The target is an alanine acetyltransferase from Betaproteobacteria, possibly just one domain of the full protein. Its site combines a helical stretch, neighbouring strands and the loops around them, with both hydrophobic and charged side chains. The binder was a 92-residue minibinder. All structures and effects on binding described here came from computational prediction, not from laboratory measurement.

Target sequence: MALTLQSERLLLSLPDAGLASAALDFHLRNVDHLAPWSPPKPAGFDTLSFWNEYVEKSQIAFVQGSVVRLWLREKVQPERIIGSVGFSQIVRGPFCNGVLGYQIDQHFEGQGFMSEALQQAVRYMFIEQKLHRINANFRPENVRSGRLLARLGFRIDGFAPRYLFIDGDWRDHIQTSLISDAFQPEWLIAR

Starting binder: SGDLTAAEKAKLAELNAINMELISLLKALMAKGDPSDEADDPFDKLLKYIVKVRKKYRRVEAGEDDGSDDDLPDPDFTPETVVRIKKFIASD

The predicted pose of the binder on its target:
């Protein structure tokens, strides 16, 4: 199964086996940069075998409609992964919601790349995947993430104490959401 | 938290109320428009205060607090920042 979205500078594509090694390299290059914002690594995370399995699982979940994961690459250097965007916990019916997470290489921060990527990914989820709502939660310490979400039009829904285990403790998160302007109520009715 | 004193429970309630007020201000700030990208803008300061209030909350909750409020944020930021936030929020 193949999915590729494009922006001015980026390719956003479903994980595929040809990029498993690049995904491993991305995570190894960014371990210290991502650690304050990432849950604990699963067993085998630092192996190619893990990323080959990750590719298979991501493709299956895409077909099932439960997860959409996209690897980010520059068009001018498409052999290297510079980040990821993921929508997980996708549940249809009256909930019709997904949870957004994203990561970017430390050397690609502050240049509008993630904003550019998320504009395309969010549009895809609302238009093609027909979601009503996307949640995105961020640690209060992650000011850059909060600003990005605000810039993209996310609004605060609330505060989640001790929401997620990150960097050695259960970390508070601020909860946000973005609501689709394109959602059609007919999409809820059984077809 | 089964073994917290009445004073500790009251302090936790106070800190939670402060946190929810800071969240409410941040929510209103986001709804009014794009946050400033300047280093001293209200967005960053509100987040920093939330972090400090929650850090104090966790110390009290864990029984590790020394009773001092020295590390609590002043709910009045700099005078300019406070005026900007309240004026921006109050404007329609």
């Amino acid at each position: 199964m193949a999915l590729t979205l494009q922006s001015e500078r980026l390719l956003l594509s479903l994980p595929d086996a040809g990029l498993a090694s690049a995904a491993l390299d991305f995570h190894l290059r960014n371990v210290d940069h991502l650690a304050p914002w990432s849950p604990p690594k699963p067993a085998g995370f630092d192996t190619l075998s893990f990323w080959n399995e990750y590719v298979e699982k991501s493709q299956i979940a895409f077909v099932q409609g439960s997860v959409v994961r996209l690897w980010l690459r520059e068009k001018v250097q498409p052999e290297r992964i510079i980040g990821s965007v993921g929508f997980s916990q996708i549940v249809r019916g009256p909930f019709c919601n997904g949870v957004l997470g994203y990561q970017i290489d430390q050397h690609f921060e502050g240049q509008g790349f993630m904003s550019e990527a998320l504009q395309q990914a969010v549009r895809y989820m609302f238009i093609e995947q027909k979601l009503h709502r996307i949640n995105a939660n961020f640690r209060p310490e992650n000011v850059r993430s909060g600003r990005l979400l605000a810039r993209l039009g996310f609004r605060i829904d609330g505060f989640a104490p001790r929401y997620l285990f990150i960097d050695g403790d259960w970390r508070d998160h601020i909860q946000t959401s973005l609501i689709s302007d394109a959602f059609q109520p007919e999409w809820l009715i059984a077809r | 938290s089964g073994d917290l004193t009445a004073a500790e429970k009251a302090k936790l309630a106070e800190l939670n109320a402060i946190n929810m007020e800071l969240i409410s201000l941040l929510k209103a700030l986001m709804a009014k428009g794009d946050p400033s990208d300047e280093a001293d803008d209200p967005f960053d300061k509100l987040l920093k205060y939330i972090v400090k209030v929650r850090k104090k909350y966790r110390r009290v909750e864990a029984g590790e607090d020394d009773g001092s409020d020295d590390d609590l944020p002043d709910p009045d930021f700099t005078p300019e920042t406070v005026v900007r936030i309240k004026k921006f929020i109050a404007s329609d």

In the starting model, the binder's first helix lay against target Ala150, Ile156, Phe159 and Ile174. Its second helix ran past target Arg147, Val143, Phe138 and Pro140 toward Asp172. Each step changed one residue of the working design, meaning the best binder up to that point.

The first step was Leu25→Met, at a position in the binder's first helix with no consistent target contact. The variant was predicted to bind about as strongly as the working design. Methionine made no lasting contact either, so exchanging these similar hydrophobic residues probably mattered little to the interface. Leu25 stayed.

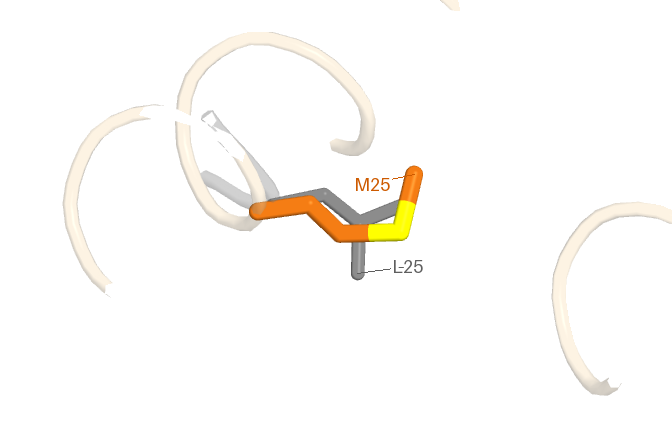
Leu25→Met, with the old side chain in gray and the new one in orange; target residues, blue in these close-ups, are too distant to appear here. Here and below, any dashes link polar atoms that lie close in one sampled model; the discussion ignores those that don't recur across predictions.

Met30→Asp altered a first-helix residue that rested on target Ala150 and Ile156. Compared with the working design, this binder showed a loss of predicted affinity. Aspartate formed a salt bridge with target Arg155 and backbone-mediated hydrogen bonds with Arg155 and Ile156. It still touched Ile156 but no longer Ala150, and binder Ile23 lost target Ile174. The new polar bonds probably could not repay the lost hydrophobic packing and the cost of stripping water from a carboxylate. Met30 was kept.

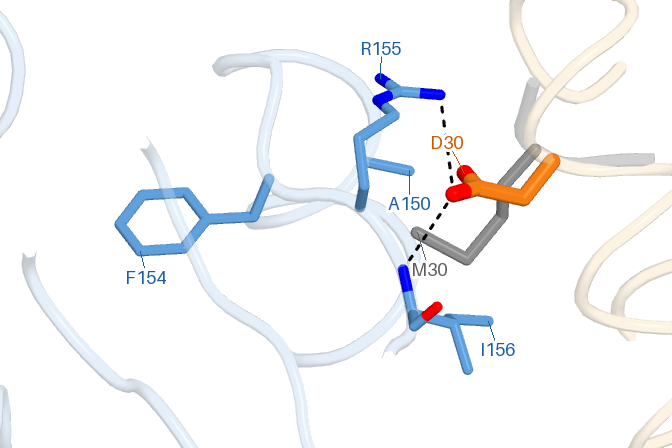
Met30→Asp beside target Ala150, Phe154, Arg155 and Ile156.

Next came Pro35→Phe, in a binder loop where proline only grazed target Ala150. What it produced in the model was essentially unaltered binding. The ring did settle against Ala150, while binder Arg58 gained a salt bridge to target Asp169 and approached the like-charged Arg162. A contact from a loop onto so small a side chain may have offered too little, and the change was dropped.

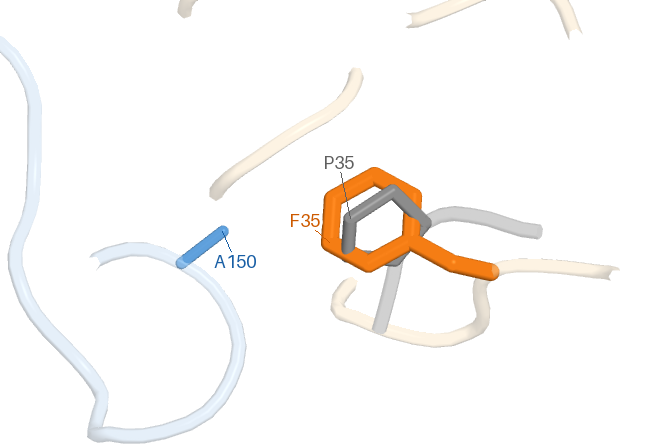
Pro35→Phe beside target Ala150.

Ile23→Val shortened a first-helix side chain that touched target Phe159 and Ile174. This left predicted affinity about where it was. Valine held on to Phe159 but fell short of Ile174. Binder Arg58 again approached target Asp169 and Arg162, and also hydrogen-bonded to the backbone of Trp170. The Ile174 contact thus looked dispensable, though the working design retained isoleucine.

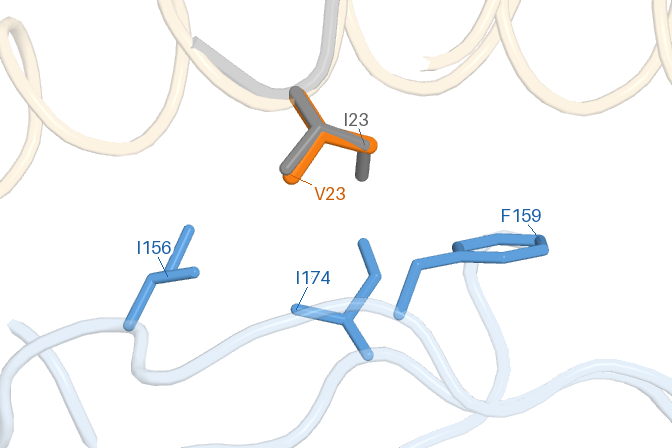
Ile23→Val with target Ile156, Phe159 and Ile174.

Arg54→Gln replaced a second-helix residue that lay against target Phe159 and Asp172 and formed a salt bridge with the latter. The variant was expected to bind less tightly than the working design. Glutamine preserved the Phe159 contact but lost Asp172, and binder Arg58 pressed against target Arg162. Being shorter and neutral, glutamine could not supply the ion pair, the likely cause of the loss. Arg54 remained.

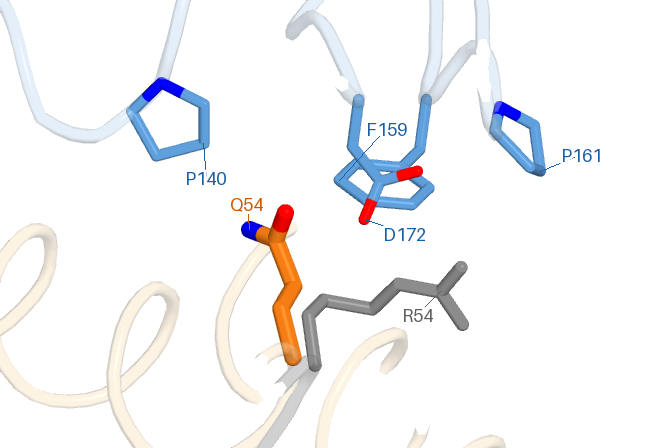
Arg54→Gln with target Pro140, Phe159, Pro161 and Asp172.

Asp44→Tyr put an aromatic ring in the second helix, where aspartate touched target Val143. Binding was computed to be about as strong as before. Tyrosine also touched Val143, while binder Arg58 traded target Asp172 for Asp169 and the Trp170 backbone, close to Arg162. The larger side chain found no additional partner, which may explain why it earned nothing. It was not adopted.

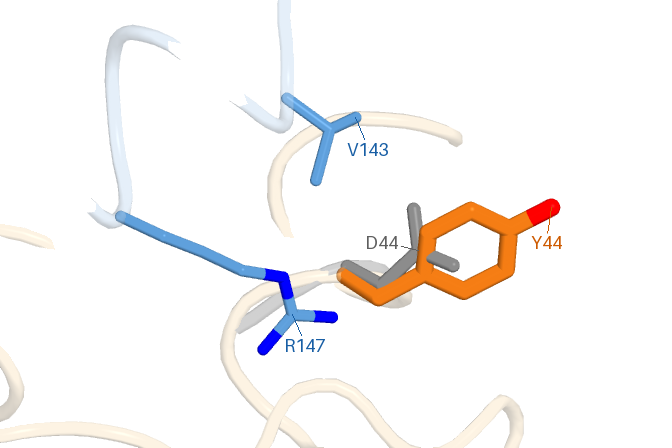
Asp44→Tyr with target Val143 and Arg147.

Glu64→Leu removed a charge from a binder loop position that had no stable contact with the target. Relative to the working design, the variant showed a gain in predicted affinity. Leucine made no stable contact either, so the contacts did not explain the result. An effect on the loop's conformation or the binder's net charge was possible. Leu64 was carried forward.

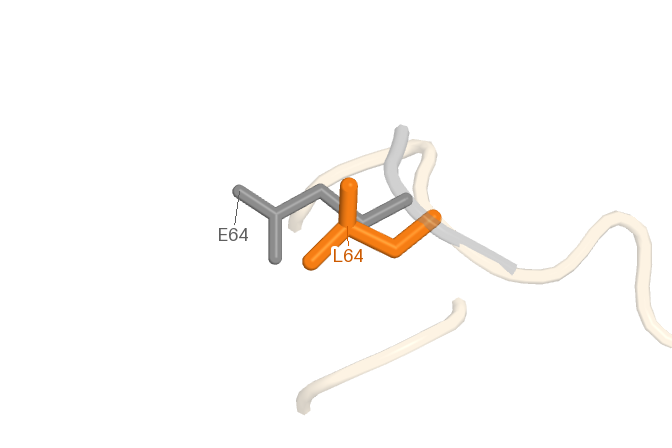
Leu64 in place of Glu64, with no target residue near enough to show.

Arg58→Gln changed the second helix's other salt-bridge partner for target Asp172. The modelled result was much the same binding. Glutamine hydrogen-bonded to Asp172, so a neutral polar group apparently sufficed here. That fitted the way Arg58 had shifted among partners in earlier steps with little consequence. The working design kept arginine.

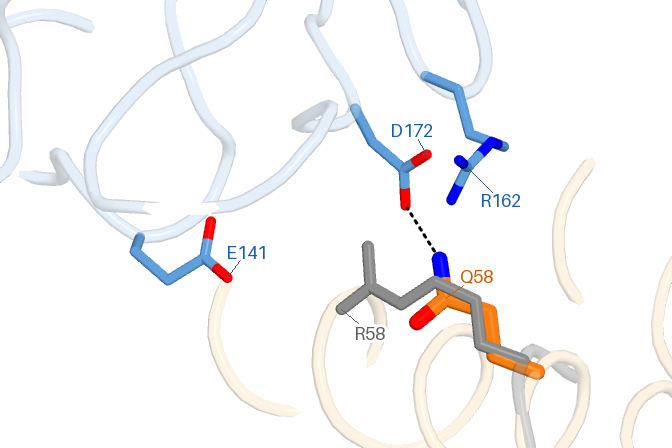
Arg58→Gln with target Glu141, Arg162 and Asp172.

Arg54→Lys preserved the positive charge at the position touching target Phe159 and pairing with Asp172. It lowered predicted affinity sharply. Lysine still lay on Phe159 but formed no salt bridge. Charge alone was apparently insufficient: arginine reaches farther, and its flat guanidinium group can donate several hydrogen bonds to a carboxylate. The change was discarded.

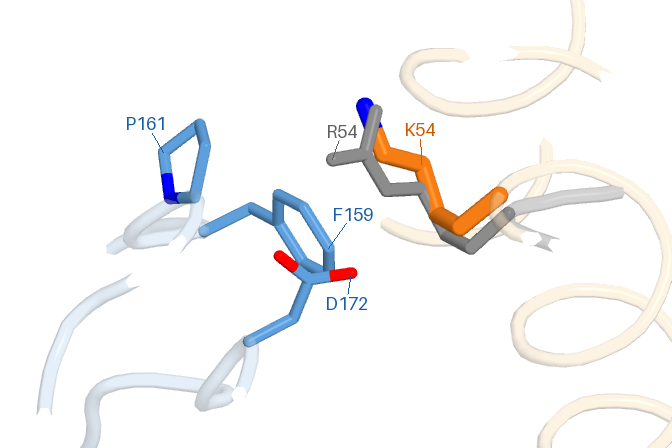
Arg54→Lys with target Phe159, Pro161 and Asp172.

Leu26→Tyr enlarged a first-helix residue that sat against target Ile156. This variant was expected to bind far less tightly than the working design. Tyrosine reached target Phe138 and Ile174 as well as Ile156, but binder Phe43 lost its hold on target Gly146 and Arg147. The ring probably crowded the interface and displaced part of the second helix, so extra contacts at one residue came at the expense of the overall fit. Leu26 stayed.

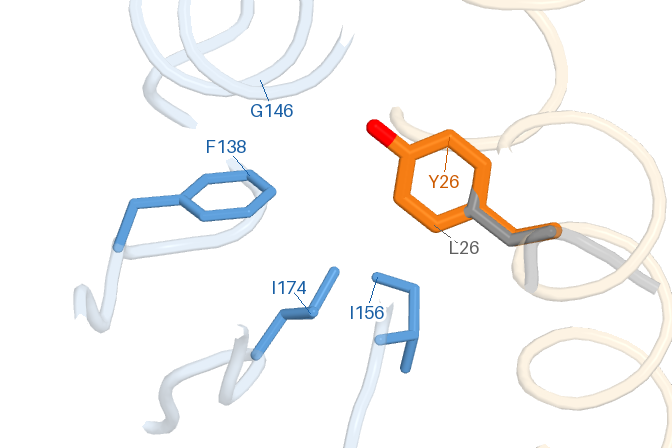
Leu26→Tyr among target Phe138, Gly146, Ile156 and Ile174.

Pro73→Lys changed a binder loop residue that did not regularly touch the target. The variant was predicted to bind as strongly as the working design, or close to it. Lysine likewise found no partner. Binder Met30 picked up target Leu149 and Phe154, without evident benefit, and proline was retained.

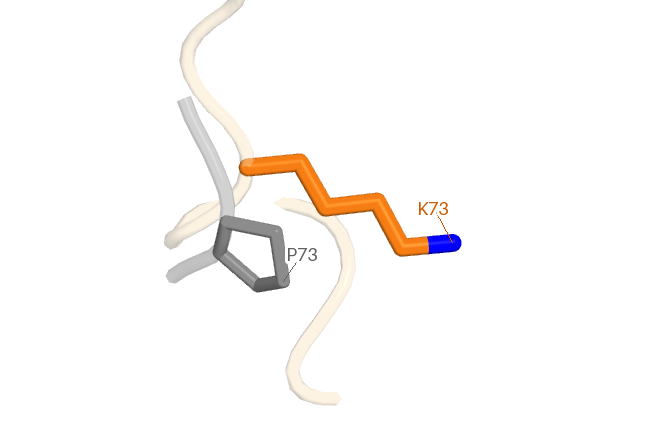
Pro73→Lys, with no target residue within drawing range.

Arg54→Gln was then tried on the working design that contained Leu64, with arginine still contacting target Phe159 and Asp172. The comparison again showed a loss of predicted affinity. As before, glutamine kept only Phe159, supporting the inference that the Asp172 salt bridge mattered. The change was set aside.

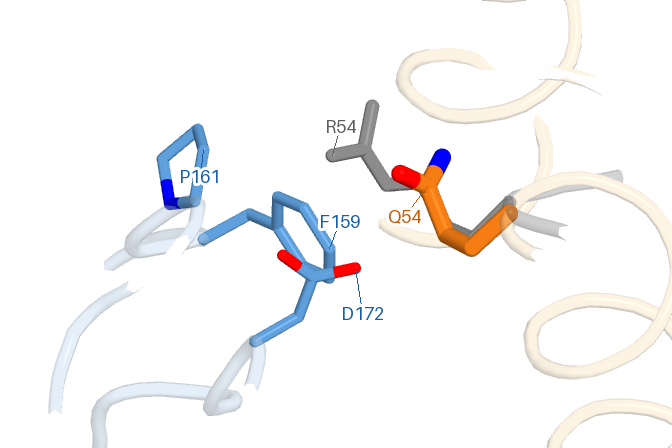
Arg54→Gln with target Phe159, Pro161 and Asp172.

Arg54→Met offered a long, flexible, nonpolar side chain in place of the arginine spanning target Phe159 and Asp172. What it produced was much weaker predicted binding. The model could not place this binder reliably, so no new contacts could be read from it. Methionine cannot pair with a carboxylate, which was a plausible cause. Arginine stayed.

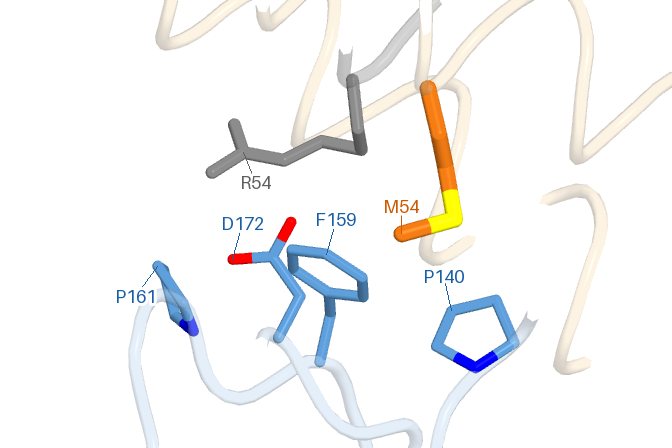
Arg54→Met, laid onto the earlier design's pose, with target Pro140, Phe159, Pro161 and Asp172.

Arg54→Trp placed a large aromatic group at the same contact with target Phe159 and Asp172. This cut predicted affinity steeply and again left the binding arrangement uncertain. Every replacement at this position lacked arginine's guanidinium, which suggested a common cause, though the contacts did not explain why glutamine suffered least. Tryptophan was not kept.

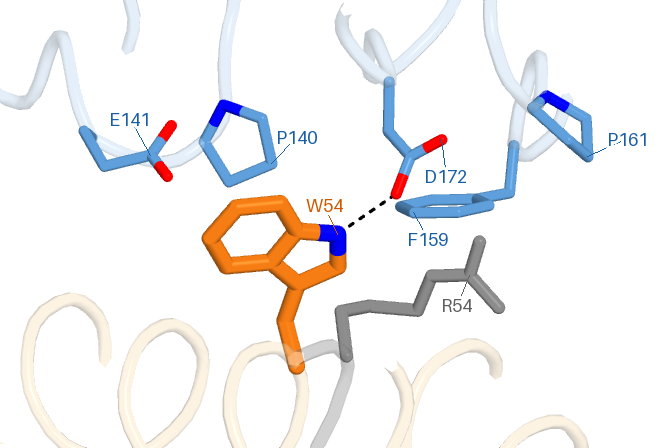
Arg54→Trp with target Pro140, Glu141, Phe159, Pro161 and Asp172.

Pro42→Leu changed a residue near the start of the second helix that had no persistent target contact. The variant was expected to bind more tightly than the working design. Leucine did not engage the target, but its neighbours rearranged. Binder Asp40 now lay against target Arg147 and formed a salt bridge with Arg151, while binder Asp34 left Arg151 and Asp41 lost its bridge to Arg147. Removing proline's backbone constraint may have let this acidic stretch fit the arginines better. Leu42 was carried forward.

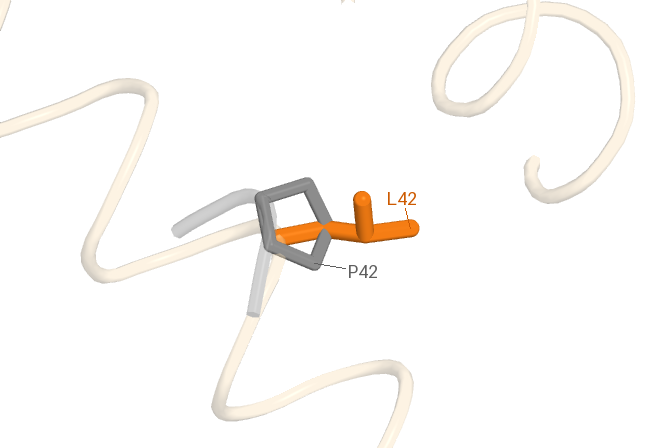
Pro42→Leu, with no target residue close enough to be drawn.

The best design overall therefore carried Pro42→Leu/Glu64→Leu. It was predicted to bind better than the starting design, with a confidently modelled interface, although neither new side chain made a steady target contact.

Final binder: SGDLTAAEKAKLAELNAINMELISLLKALMAKGDPSDEADDLFDKLLKYIVKVRKKYRRVEAGLDDGSDDDLPDPDFTPETVVRIKKFIASD

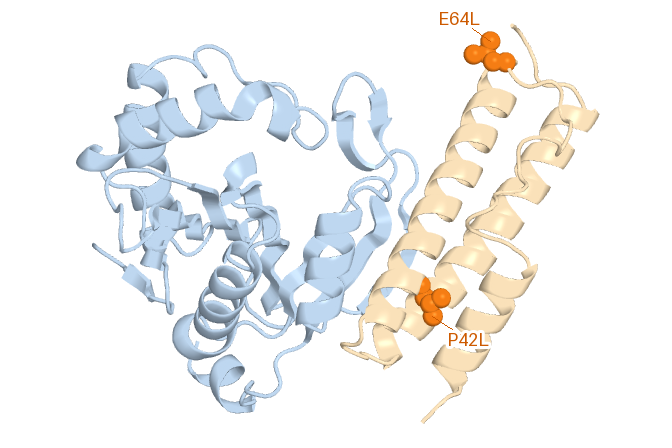
The whole final complex, with the target in pale blue, the binder in pale orange and the changed side chains as orange spheres.

For this target, the predictions favor above all an arginine at binder position 54, lying on target Phe159 and pairing with Asp172. They also favor a compact hydrophobic residue such as Leu26 against target Ile156, and Met30 over target Leu149, Ala150, Phe154 and Ile156. Binder Phe43, Leu47, Ile50 and Val51 supplied further packing from target Gly146 and Arg147 across to Phe138 and Pro140, but were never varied. In the final model, binder Asp40, Asp44 and Glu61 paired with target Arg151, Arg147 and Arg162, respectively, although position 44 had earlier tolerated tyrosine. Position 23 accepted valine and position 58 glutamine, while leucine was preferred at 42 and 64, probably for indirect reasons. The models argue against replacing Arg54, even with lysine, against an acidic residue at 30, and against a bulky ring at 26.